# Side-chain swaps in a minibinder for a bacterial NUDIX hydrolase

The target was a bacterial NUDIX hydrolase: MIASAEAKYGAPREISLQFEISESELALVRGSRKHERSHDITLFIFDDQRIALIRKPTFPPGAYRAPSGGLEPGEPLERGARREAREETGLEIKLERYLLRVRANFTFGLETEPWTTHVFKARVVSGSLAPVDVSEIEAAKWGTIAELQGPIRDVLVCSGTGLLAYRVALTDATVEVLSELEEKNAD

The starting minibinder was: MERYMSLLVSLDSGFPPDLDPSAFRIRRGHPDPERGPLFVVEAPADTPEARAFLEWLRENPEEVDDPGF

Predicted starting complex, target first:
């Protein structure tokens, strides 16, 4: 339940975005399991200064992003987060902070698909970084925010795809929230 | 950079019978223990072959397998 996650992990920053996507990208959005509110969870999983990154078989060379996967029907956010971490990275995690709730509309021509992404900060508890769901996740690696916001961001932007541009915007907003939290803690 | 259609699909009923598979780059992904073999199907985005494949997918949406983006 969303209210329960907010009580435990804090109220997220809320943003709304719209992205134009290609017809093939619309097929990806529609192929995702969804109900009227279509939701996924994105995890910024830290081991000290490193973050877990993944790529899918369809990603252009050099493209990586934070792990993200769809919620199953009726699945609480916290359970979904732990399940996605295990499936995409092989890691056991502890959630620390509910950072963002992003409401997006993906549009191709006159067709629009709504989507909601919940972004959490987490830390590693145990495990070695490797995908378990190898059919969906081609590779996982440790990286840094500097890499994600530098050379990796460049690859994602240059891909020309609306869905990866969405991930760029989501990551930019996440890094902004993380920076603000660090400033508050340093006081 | 040339734009490409790139999709992960199950092809449970086989490749679309009215389309020529040689017009596509098709590679087998790692098998999914629960769902079986998956394929990455690619073609340049602005070709008649890519549009025909996407039209077939609109009629066969189950073939786009757990795509998560």
């Amino acid at each position: 339940m969303i209210a329960s996650a907010e009580a435990k992990y804090g109220a997220p920053r809320e943003i709304s975005l719209q992205f134009e996507i290609s017809e093939s990208e619309l097929a990806l959005v529609r192929g995702s399991r969804k109900h009227e509110r279509s939701h996924d969870i994105t995890l910024f999983i830290f081991d000290d200064q490193r973050i877990a990154l993944i790529r899918k078989p369809t990603f252009p060379p050099g493209a990586y992003r934070a792990p993200s996967g769809g919620l199953e029907p009726g699945e609480p956010l916290e359970r979904g987060a732990r399940r996605e971490a295990r499936e995409e990275t092989g890691l056991e995690i502890k959630l620390e902070r509910y950072l963002l709730r992003v409401r997006a509309n993906f549009t191709f021509g006159l067709e629009t698909e709504p989507w909601t992404t919940h972004v959490f900060k987490a830390r590693v508890v145990s495990g070695s970084l490797a995908p378990v769901d190898v059919s969906e996740i081609e590779a996982a690696k440790w990286g840094t925010i500097a890499e994600l916001q530098g050379p990796i961001r460049d690859v994602l932007v240059c891909s020309g795809t609306g869905l990866l541009a969405y991930r760029v915007a989501l990551t930019d907003a996440t890094v902004e929230v993380l920076s603000e939290l660090e400033e508050k803690n340093a006081d | 950079m040339e734009r490409y259609m790139s999709l992960l699909v199950s092809l449970d009923s086989g490749f679309p019978p009215d389309l020529d598979p040689s017009a596509f780059r098709i590679r087998r992904g790692h098998p999914d223990p629960e769902r079986g073999p998956l394929f990455v199907v690619e073609a340049p985005a602005d070709t008649p072959e890519a549009r025909a494949f996407l039209e077939w997918l609109r009629e066969n949406p189950e073939e786009v397998d757990d795509p998560g983006f």

All structures and binding effects described here were computed, and none was measured in an experiment.

Trial 1. Swapping the binder's valine 64 to leucine greatly improved predicted binding. From its loop, valine had only grazed Ala27 and Gly31 on a target helix, whereas leucine settled against Ala27 and Leu28. The extra carbon probably gave it the reach to cover this nonpolar patch. Elsewhere, binder Val40 met target Pro57, and binder Arg58 lost a salt bridge to target Glu111. This design became the incumbent, the best so far and the base for further swaps.

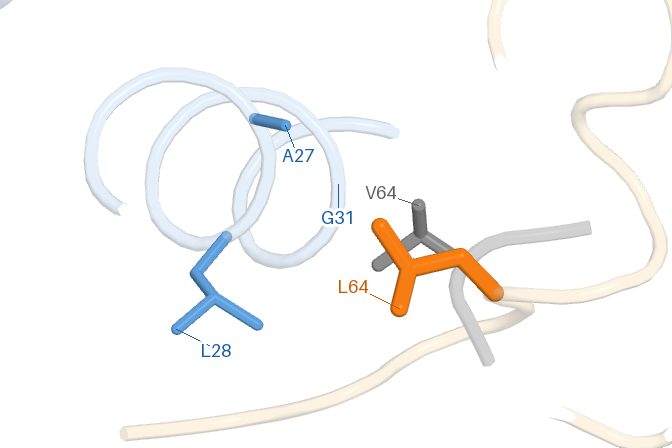
Valine 64 to leucine, with the old side chain in gray, the new one in orange, and target Ala27, Leu28 and Gly31 in blue. Here and below, any dashes link polar atoms that lie close in one sampled model; the text follows the consensus of the predictions, so the two can differ.

Trial 2. Leucine 54 to arginine came with phenylalanine 69 to glutamate, and predicted affinity fell sharply. Leu54, in the binder's helix, had rested against target Glu23 and Ser24, while the binder's last residue, Phe69, had nestled among target Val29, Phe106, Trp115 and Leu163. The variant could not be placed reliably on the target, so its contacts were unknown. A charge would plausibly be unwelcome in that hydrophobic pocket, but either swap could have contributed.

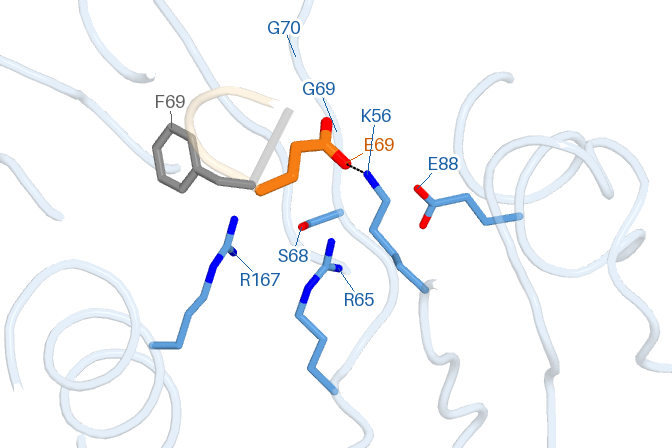
Phenylalanine 69 to glutamate, shown with target residues including Lys56, Arg65, Glu88 and Arg167.

Trial 3. With methionine 1 to valine, alanine 45 to glutamate and proline 67 to serine, all in binder loops, predicted binding improved. Ala45 had lacked a steady partner, but Glu45 hydrogen-bonded to target Ser22 and Ser24, whose hydroxyls suit a carboxylate. Ser67 traded proline's contact with target Leu28 and Gly31 for a hydrogen bond to target Glu136, and Val1 largely withdrew from target Cys158 and Ser159. The new hydrogen bonds may have outweighed the lost packing, though this trial could not divide the credit. All three swaps entered the incumbent.

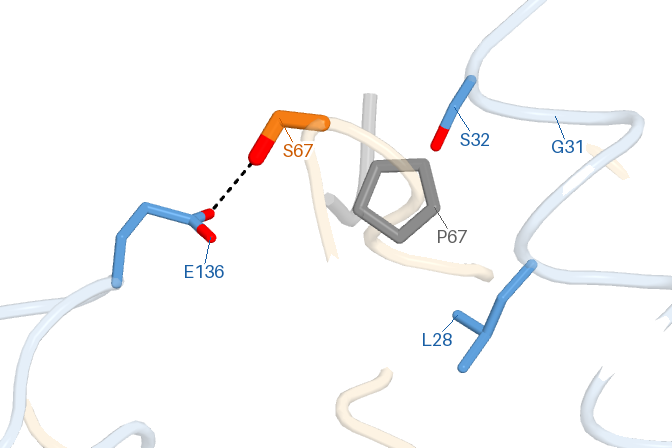
Proline 67 to serine, shown with target Leu28, Gly31, Ser32 and Glu136.

Trial 4. Changing aspartate 65 to tyrosine left predicted binding essentially unchanged. The swap removed a negative charge from the binder's tail, close to target Glu136, and laid a ring against target Ser135. Relief from that repulsion may have been offset elsewhere, since binder Arg3 lost its salt bridge to target Glu25 and binder Leu7 left target Ser24. The incumbent kept its aspartate.

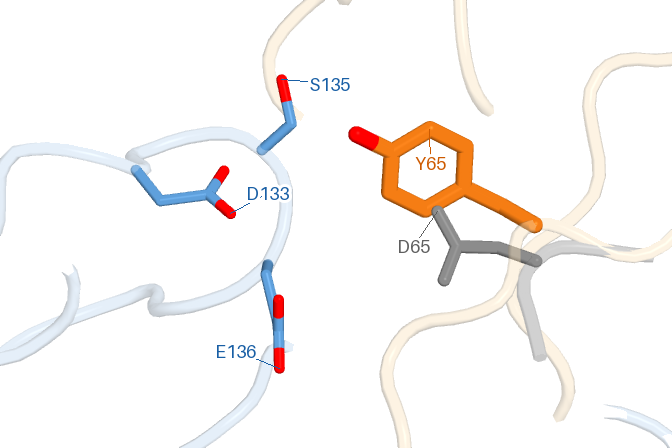
Aspartate 65 to tyrosine, alongside target Asp133, Ser135 and Glu136.

Trial 5. The swap of glycine 68 to tyrosine reduced predicted binding. Glycine, next to last in the binder's tail, had only skimmed target Ser32 and Lys56. Tyrosine reached target Arg37, Gly69, Gly70 and Trp115, and its backbone hydrogen-bonded to Lys56. These added contacts did not explain the loss. Perhaps the tail needed glycine's small size, or the backbone angles that glycine adopts more easily than other residues.

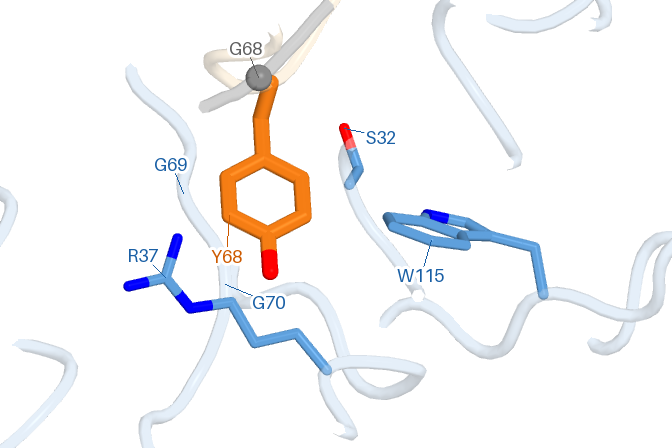
Glycine 68 to tyrosine, amid target Ser32, Arg37, Gly69, Gly70 and Trp115.

Trial 6. Arginine 3 to histidine, leucine 8 to tyrosine and aspartate 66 to tyrosine went in together, and predicted affinity fell. Near the binder's start, His3 stayed on target Gly160 but lacked arginine's salt bridge to Glu25 and its contact with Ser22. Tyr8, on the first strand, engaged target Pro57 and Ser135 more fully than leucine had, while Tyr66 remained beside target Gly31 and Ser32. Losing the charge pair was one possible cost, inseparable here from the effects of the two rings.

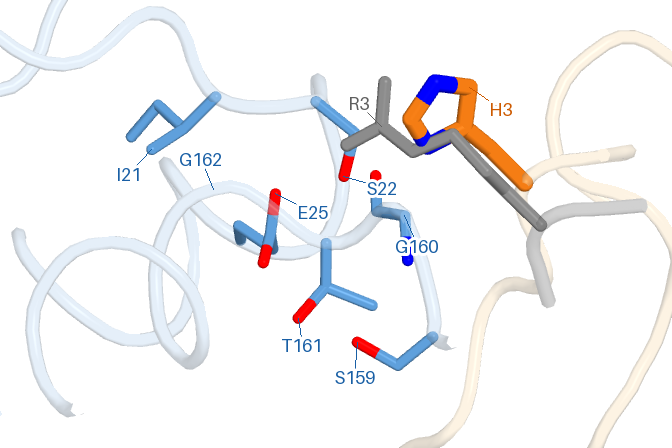
Arginine 3 to histidine, with target residues including Ser22, Glu25 and Gly160.

Trial 7. Pairing valine 40 to methionine with glycine 68 to glutamate greatly reduced predicted binding. On the binder's third strand, methionine leaned on target Pro57 as valine had, but binder Arg27 lost its hydrogen bond to that proline's backbone. Glu68 touched target Gly69 and bonded through its backbone to target Lys56. The longer methionine may have disturbed its surroundings, or the tail may again have suffered from losing glycine.

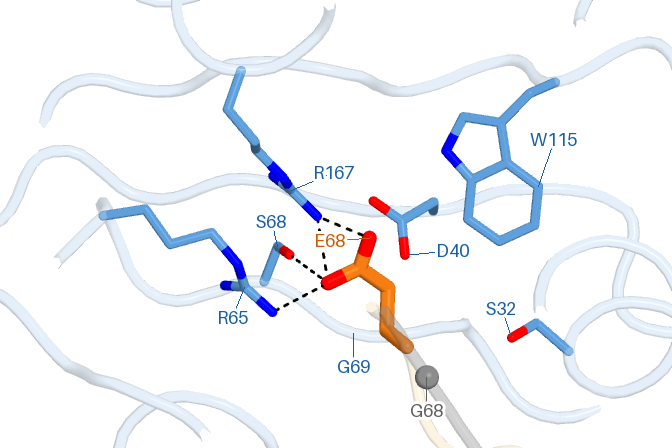
Glycine 68 to glutamate, with target residues including Asp40, Arg65, Gly69 and Trp115.

Trial 8. After histidine 30 to phenylalanine, proline 31 to lysine and glycine 68 to tyrosine, predicted affinity fell steeply. In the binder's middle loop, Phe30 lay against target Glu138 where histidine had used Val134, and Lys31 stayed as peripheral as proline. Tyr68 pressed against target Asp40, Gly69 and Trp115. The loss exceeded that from Tyr68 alone in trial 5, suggesting that the loop swaps added a cost, possibly by giving up the Val134 contact or proline's rigidity.

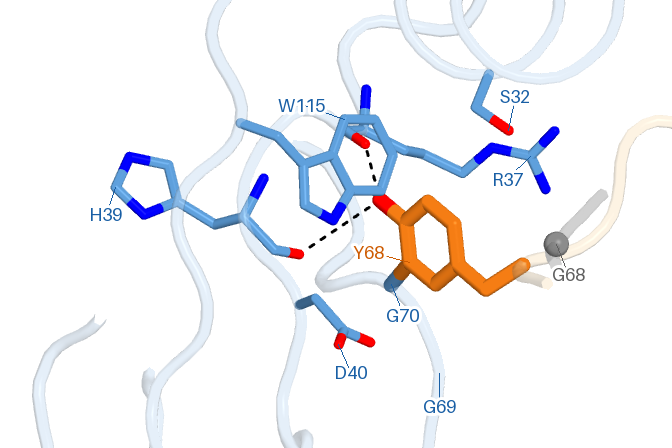
Glycine 68 to tyrosine, with target residues including Asp40, Gly69 and Trp115.

Trial 9. When the swap was valine 1 to methionine, predicted binding was about unchanged. Methionine regained contact with target Cys158, which valine only brushed, but this seemed to matter little at the tip of the binder. By inference, the gain in trial 3 had come mainly from one or both of its other swaps. Val1 stayed in the incumbent.

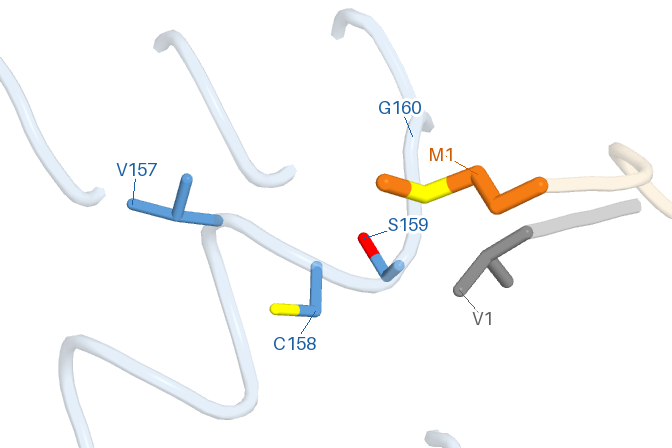
Valine 1 to methionine, beside target Val157, Cys158, Ser159 and Gly160.

Trial 10. Together, methionine 5 to leucine, threonine 47 to serine and aspartate 66 to glutamate reduced predicted binding. Binder position 5 still touched target Ser24, and loop position 47 had no lasting target contact in either form. Glu66 gained a hydrogen bond to target His35 but lacked aspartate's backbone bonding to target Ser32. The longer acid might have shifted the tail, although its effect was not isolated.

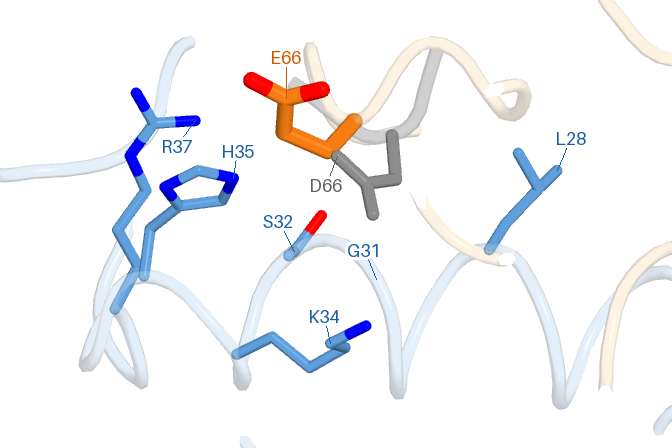
Aspartate 66 to glutamate, with target residues including Gly31, Ser32 and His35.

Trial 11. Aspartate 65 to tyrosine came with serine 67 to proline, and predicted affinity rose. Tyr65 lay against target Ser135 and Glu136 without aspartate's repulsion. Pro67 gave up serine's hydrogen bond to Glu136, fitted against target Leu28, Gly31 and Ser32, and bonded through its backbone to Ser32. Since Tyr65 alone had been neutral in trial 4, proline evidently helped in its company, perhaps by stiffening the tail against the target helix. Both swaps were carried into the new incumbent.

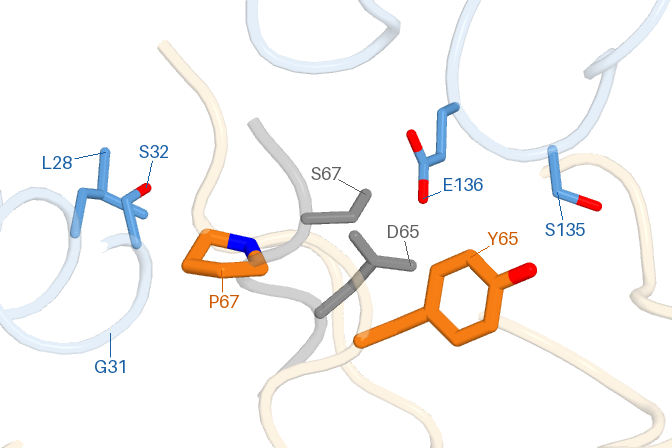
Serine 67 to proline and aspartate 65 to tyrosine, with the old binder laid onto the new pose beside target Leu28, Gly31, Ser32, Ser135 and Glu136.

Trial 12. On its own, methionine 5 to histidine reduced predicted binding. Both side chains met target Ser24 from the binder's first strand. However, binder Glu45 lost its hydrogen bond to the Ser24 backbone, while binder Arg3 recovered its links to target Glu25 and Gly160. These mixed changes gave no clear explanation, though a rigid polar ring may fit here less well than flexible methionine.

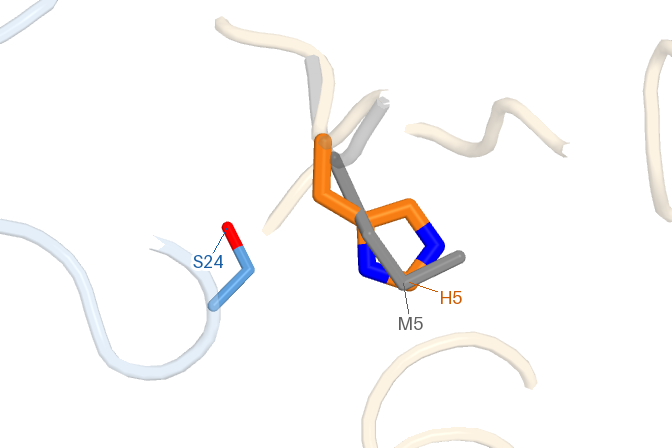
Methionine 5 to histidine, next to target Ser24.

Trial 13. The binder's last residue went from phenylalanine 69 to methionine, and predicted affinity fell. Methionine still occupied the pocket formed by target Val29, Phe106, Trp115 and Leu163, and added a backbone hydrogen bond to target Arg167. It missed target Leu28 and Tyr166, however, which the incumbent's ring reached. A hydrophobic chain apparently could not replace a broad, flat ring among these aromatic neighbors.

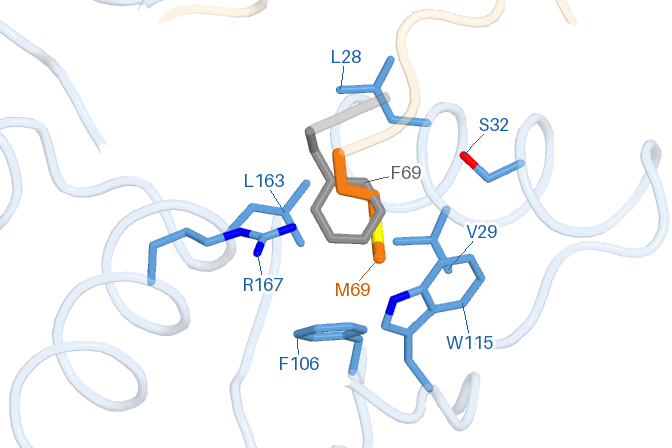
Phenylalanine 69 to methionine, among target residues including Leu28, Val29, Phe106, Trp115 and Leu163.

Trial 14. Combining methionine 5 to arginine, arginine 27 to tyrosine and aspartate 66 to tyrosine severely reduced predicted binding. In the incumbent, Met5 touched target Ser24, Arg27 on the second strand hydrogen-bonded to the backbone of target Pro57, and Asp66 now formed a salt bridge with target Lys56. No trustworthy arrangement emerged for the variant. Disturbing these separate footholds at once may have been too much, but no single swap could be blamed.

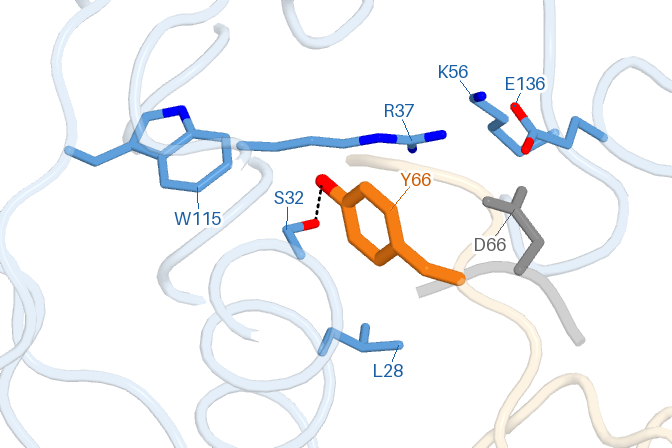
Aspartate 66 to tyrosine, with target residues including Ser32, Lys56 and Glu136.

Trial 15. With leucine 54 to histidine, glycine 68 to aspartate and phenylalanine 69 to glutamine, predicted affinity fell a long way. His54 preserved leucine's contacts with target Glu23 and Ser24. Asp68 formed a salt bridge with target Arg37 but also approached the target's acidic Glu84, Glu88 and Glu136. Of the target pocket that had held phenylalanine, Gln69 touched only Trp115. Lost hydrophobic burial and charge repulsion were both likely contributors.

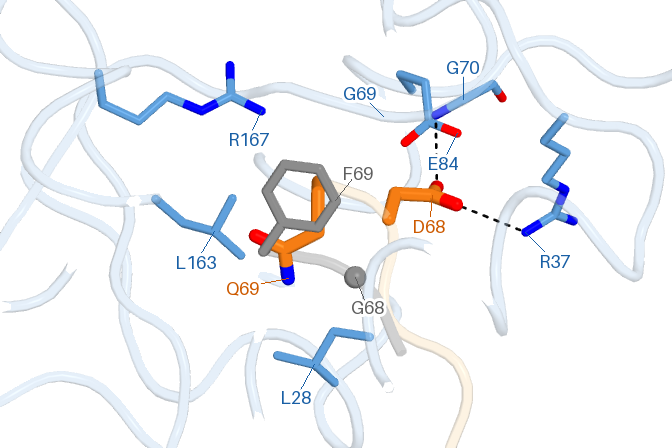
Phenylalanine 69 to glutamine and glycine 68 to aspartate, with target residues including Leu28, Arg37, Glu84 and Leu163.

Trial 16. Histidine 30 to isoleucine, joined by glycine 68 to aspartate, reduced predicted binding. Ile30 kept histidine's contact with target Val134 and its backbone bond to target Ser135. Asp68 again paired with target Arg37 while sitting near Glu84 and Glu136, and binder Pro67 slipped off target Leu28. The contacts suggested that a salt bridge in acidic surroundings was a poor trade for glycine, though a cost from isoleucine could not be excluded.

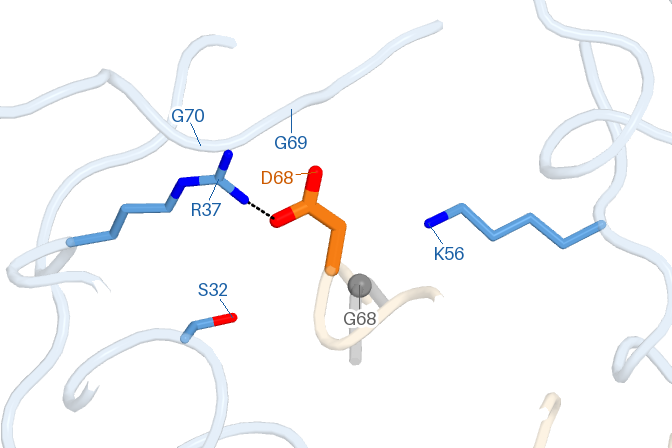
Glycine 68 to aspartate, shown with target Ser32, Arg37, Lys56, Gly69 and Gly70.

Trial 17. Methionine 5 to leucine was paired with aspartate 66 to glutamate, and predicted binding was greatly reduced. Leu5 stayed on target Ser24, but Glu66 hydrogen-bonded to target Ser32 in place of aspartate's salt bridge to Lys56. Binder Arg3, Ser6 and Pro67 also lost their packing against target Gly160, Thr58 and Leu28, respectively. Trial 10 had included both swaps and cost less, possibly because the earlier incumbent had no such bridge to lose.

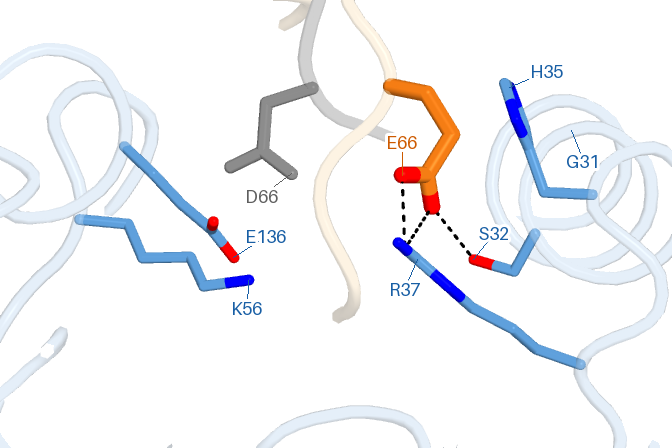
Aspartate 66 to glutamate, with target residues including Ser32, Lys56 and Glu136.

The best design overall was the incumbent from trial 11: VERYMSLLVSLDSGFPPDLDPSAFRIRRGHPDPERGPLFVVEAPEDTPEARAFLEWLRENPEELYDPGF

It differed from the start by methionine 1 to valine, alanine 45 to glutamate, valine 64 to leucine and aspartate 65 to tyrosine. Its predicted binding was greatly improved, and its interface was modelled with confidence.

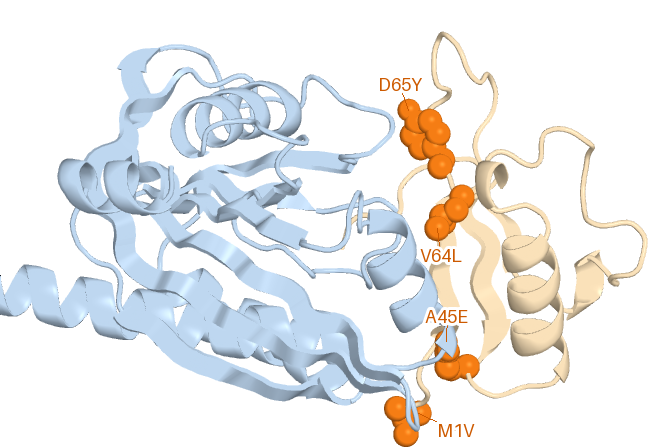
The whole final complex, with the target in pale blue, the binder in pale orange and the side chains that differ from the start as orange spheres.

Against this target, the predictions favored a closely fitted binder tail at positions 64 to 69. Leucine at 64, long enough to reach target Leu28, gave the clearest single gain. Phenylalanine at 69 filled the hydrophobic pocket around target Phe106 and Trp115 better than methionine did. Between them, the preferred residues were tyrosine at 65 together with proline at 67, a short acid at 66 facing target Lys56, and glycine at 68.

Beyond the tail, the favored binder offered a carboxylate at 45 to target Ser22 and Ser24, with nonpolar Met5 and Leu54 also resting on Ser24 and Arg58 pairing with target Glu23. Binder Arg27 and Val40 held target Pro57, and binder His30 met target Val134 and Ser135. Of these positions, only 5 was varied alone, so the other preferences were less certain.

The predictions argued against bulk or negative charge at binder position 68, polar residues at 69, larger residues at 66 and histidine at 5, although much of that evidence came from combined swaps. New contacts alone were a poor guide: several variants gained hydrogen bonds or salt bridges while their predicted affinity fell.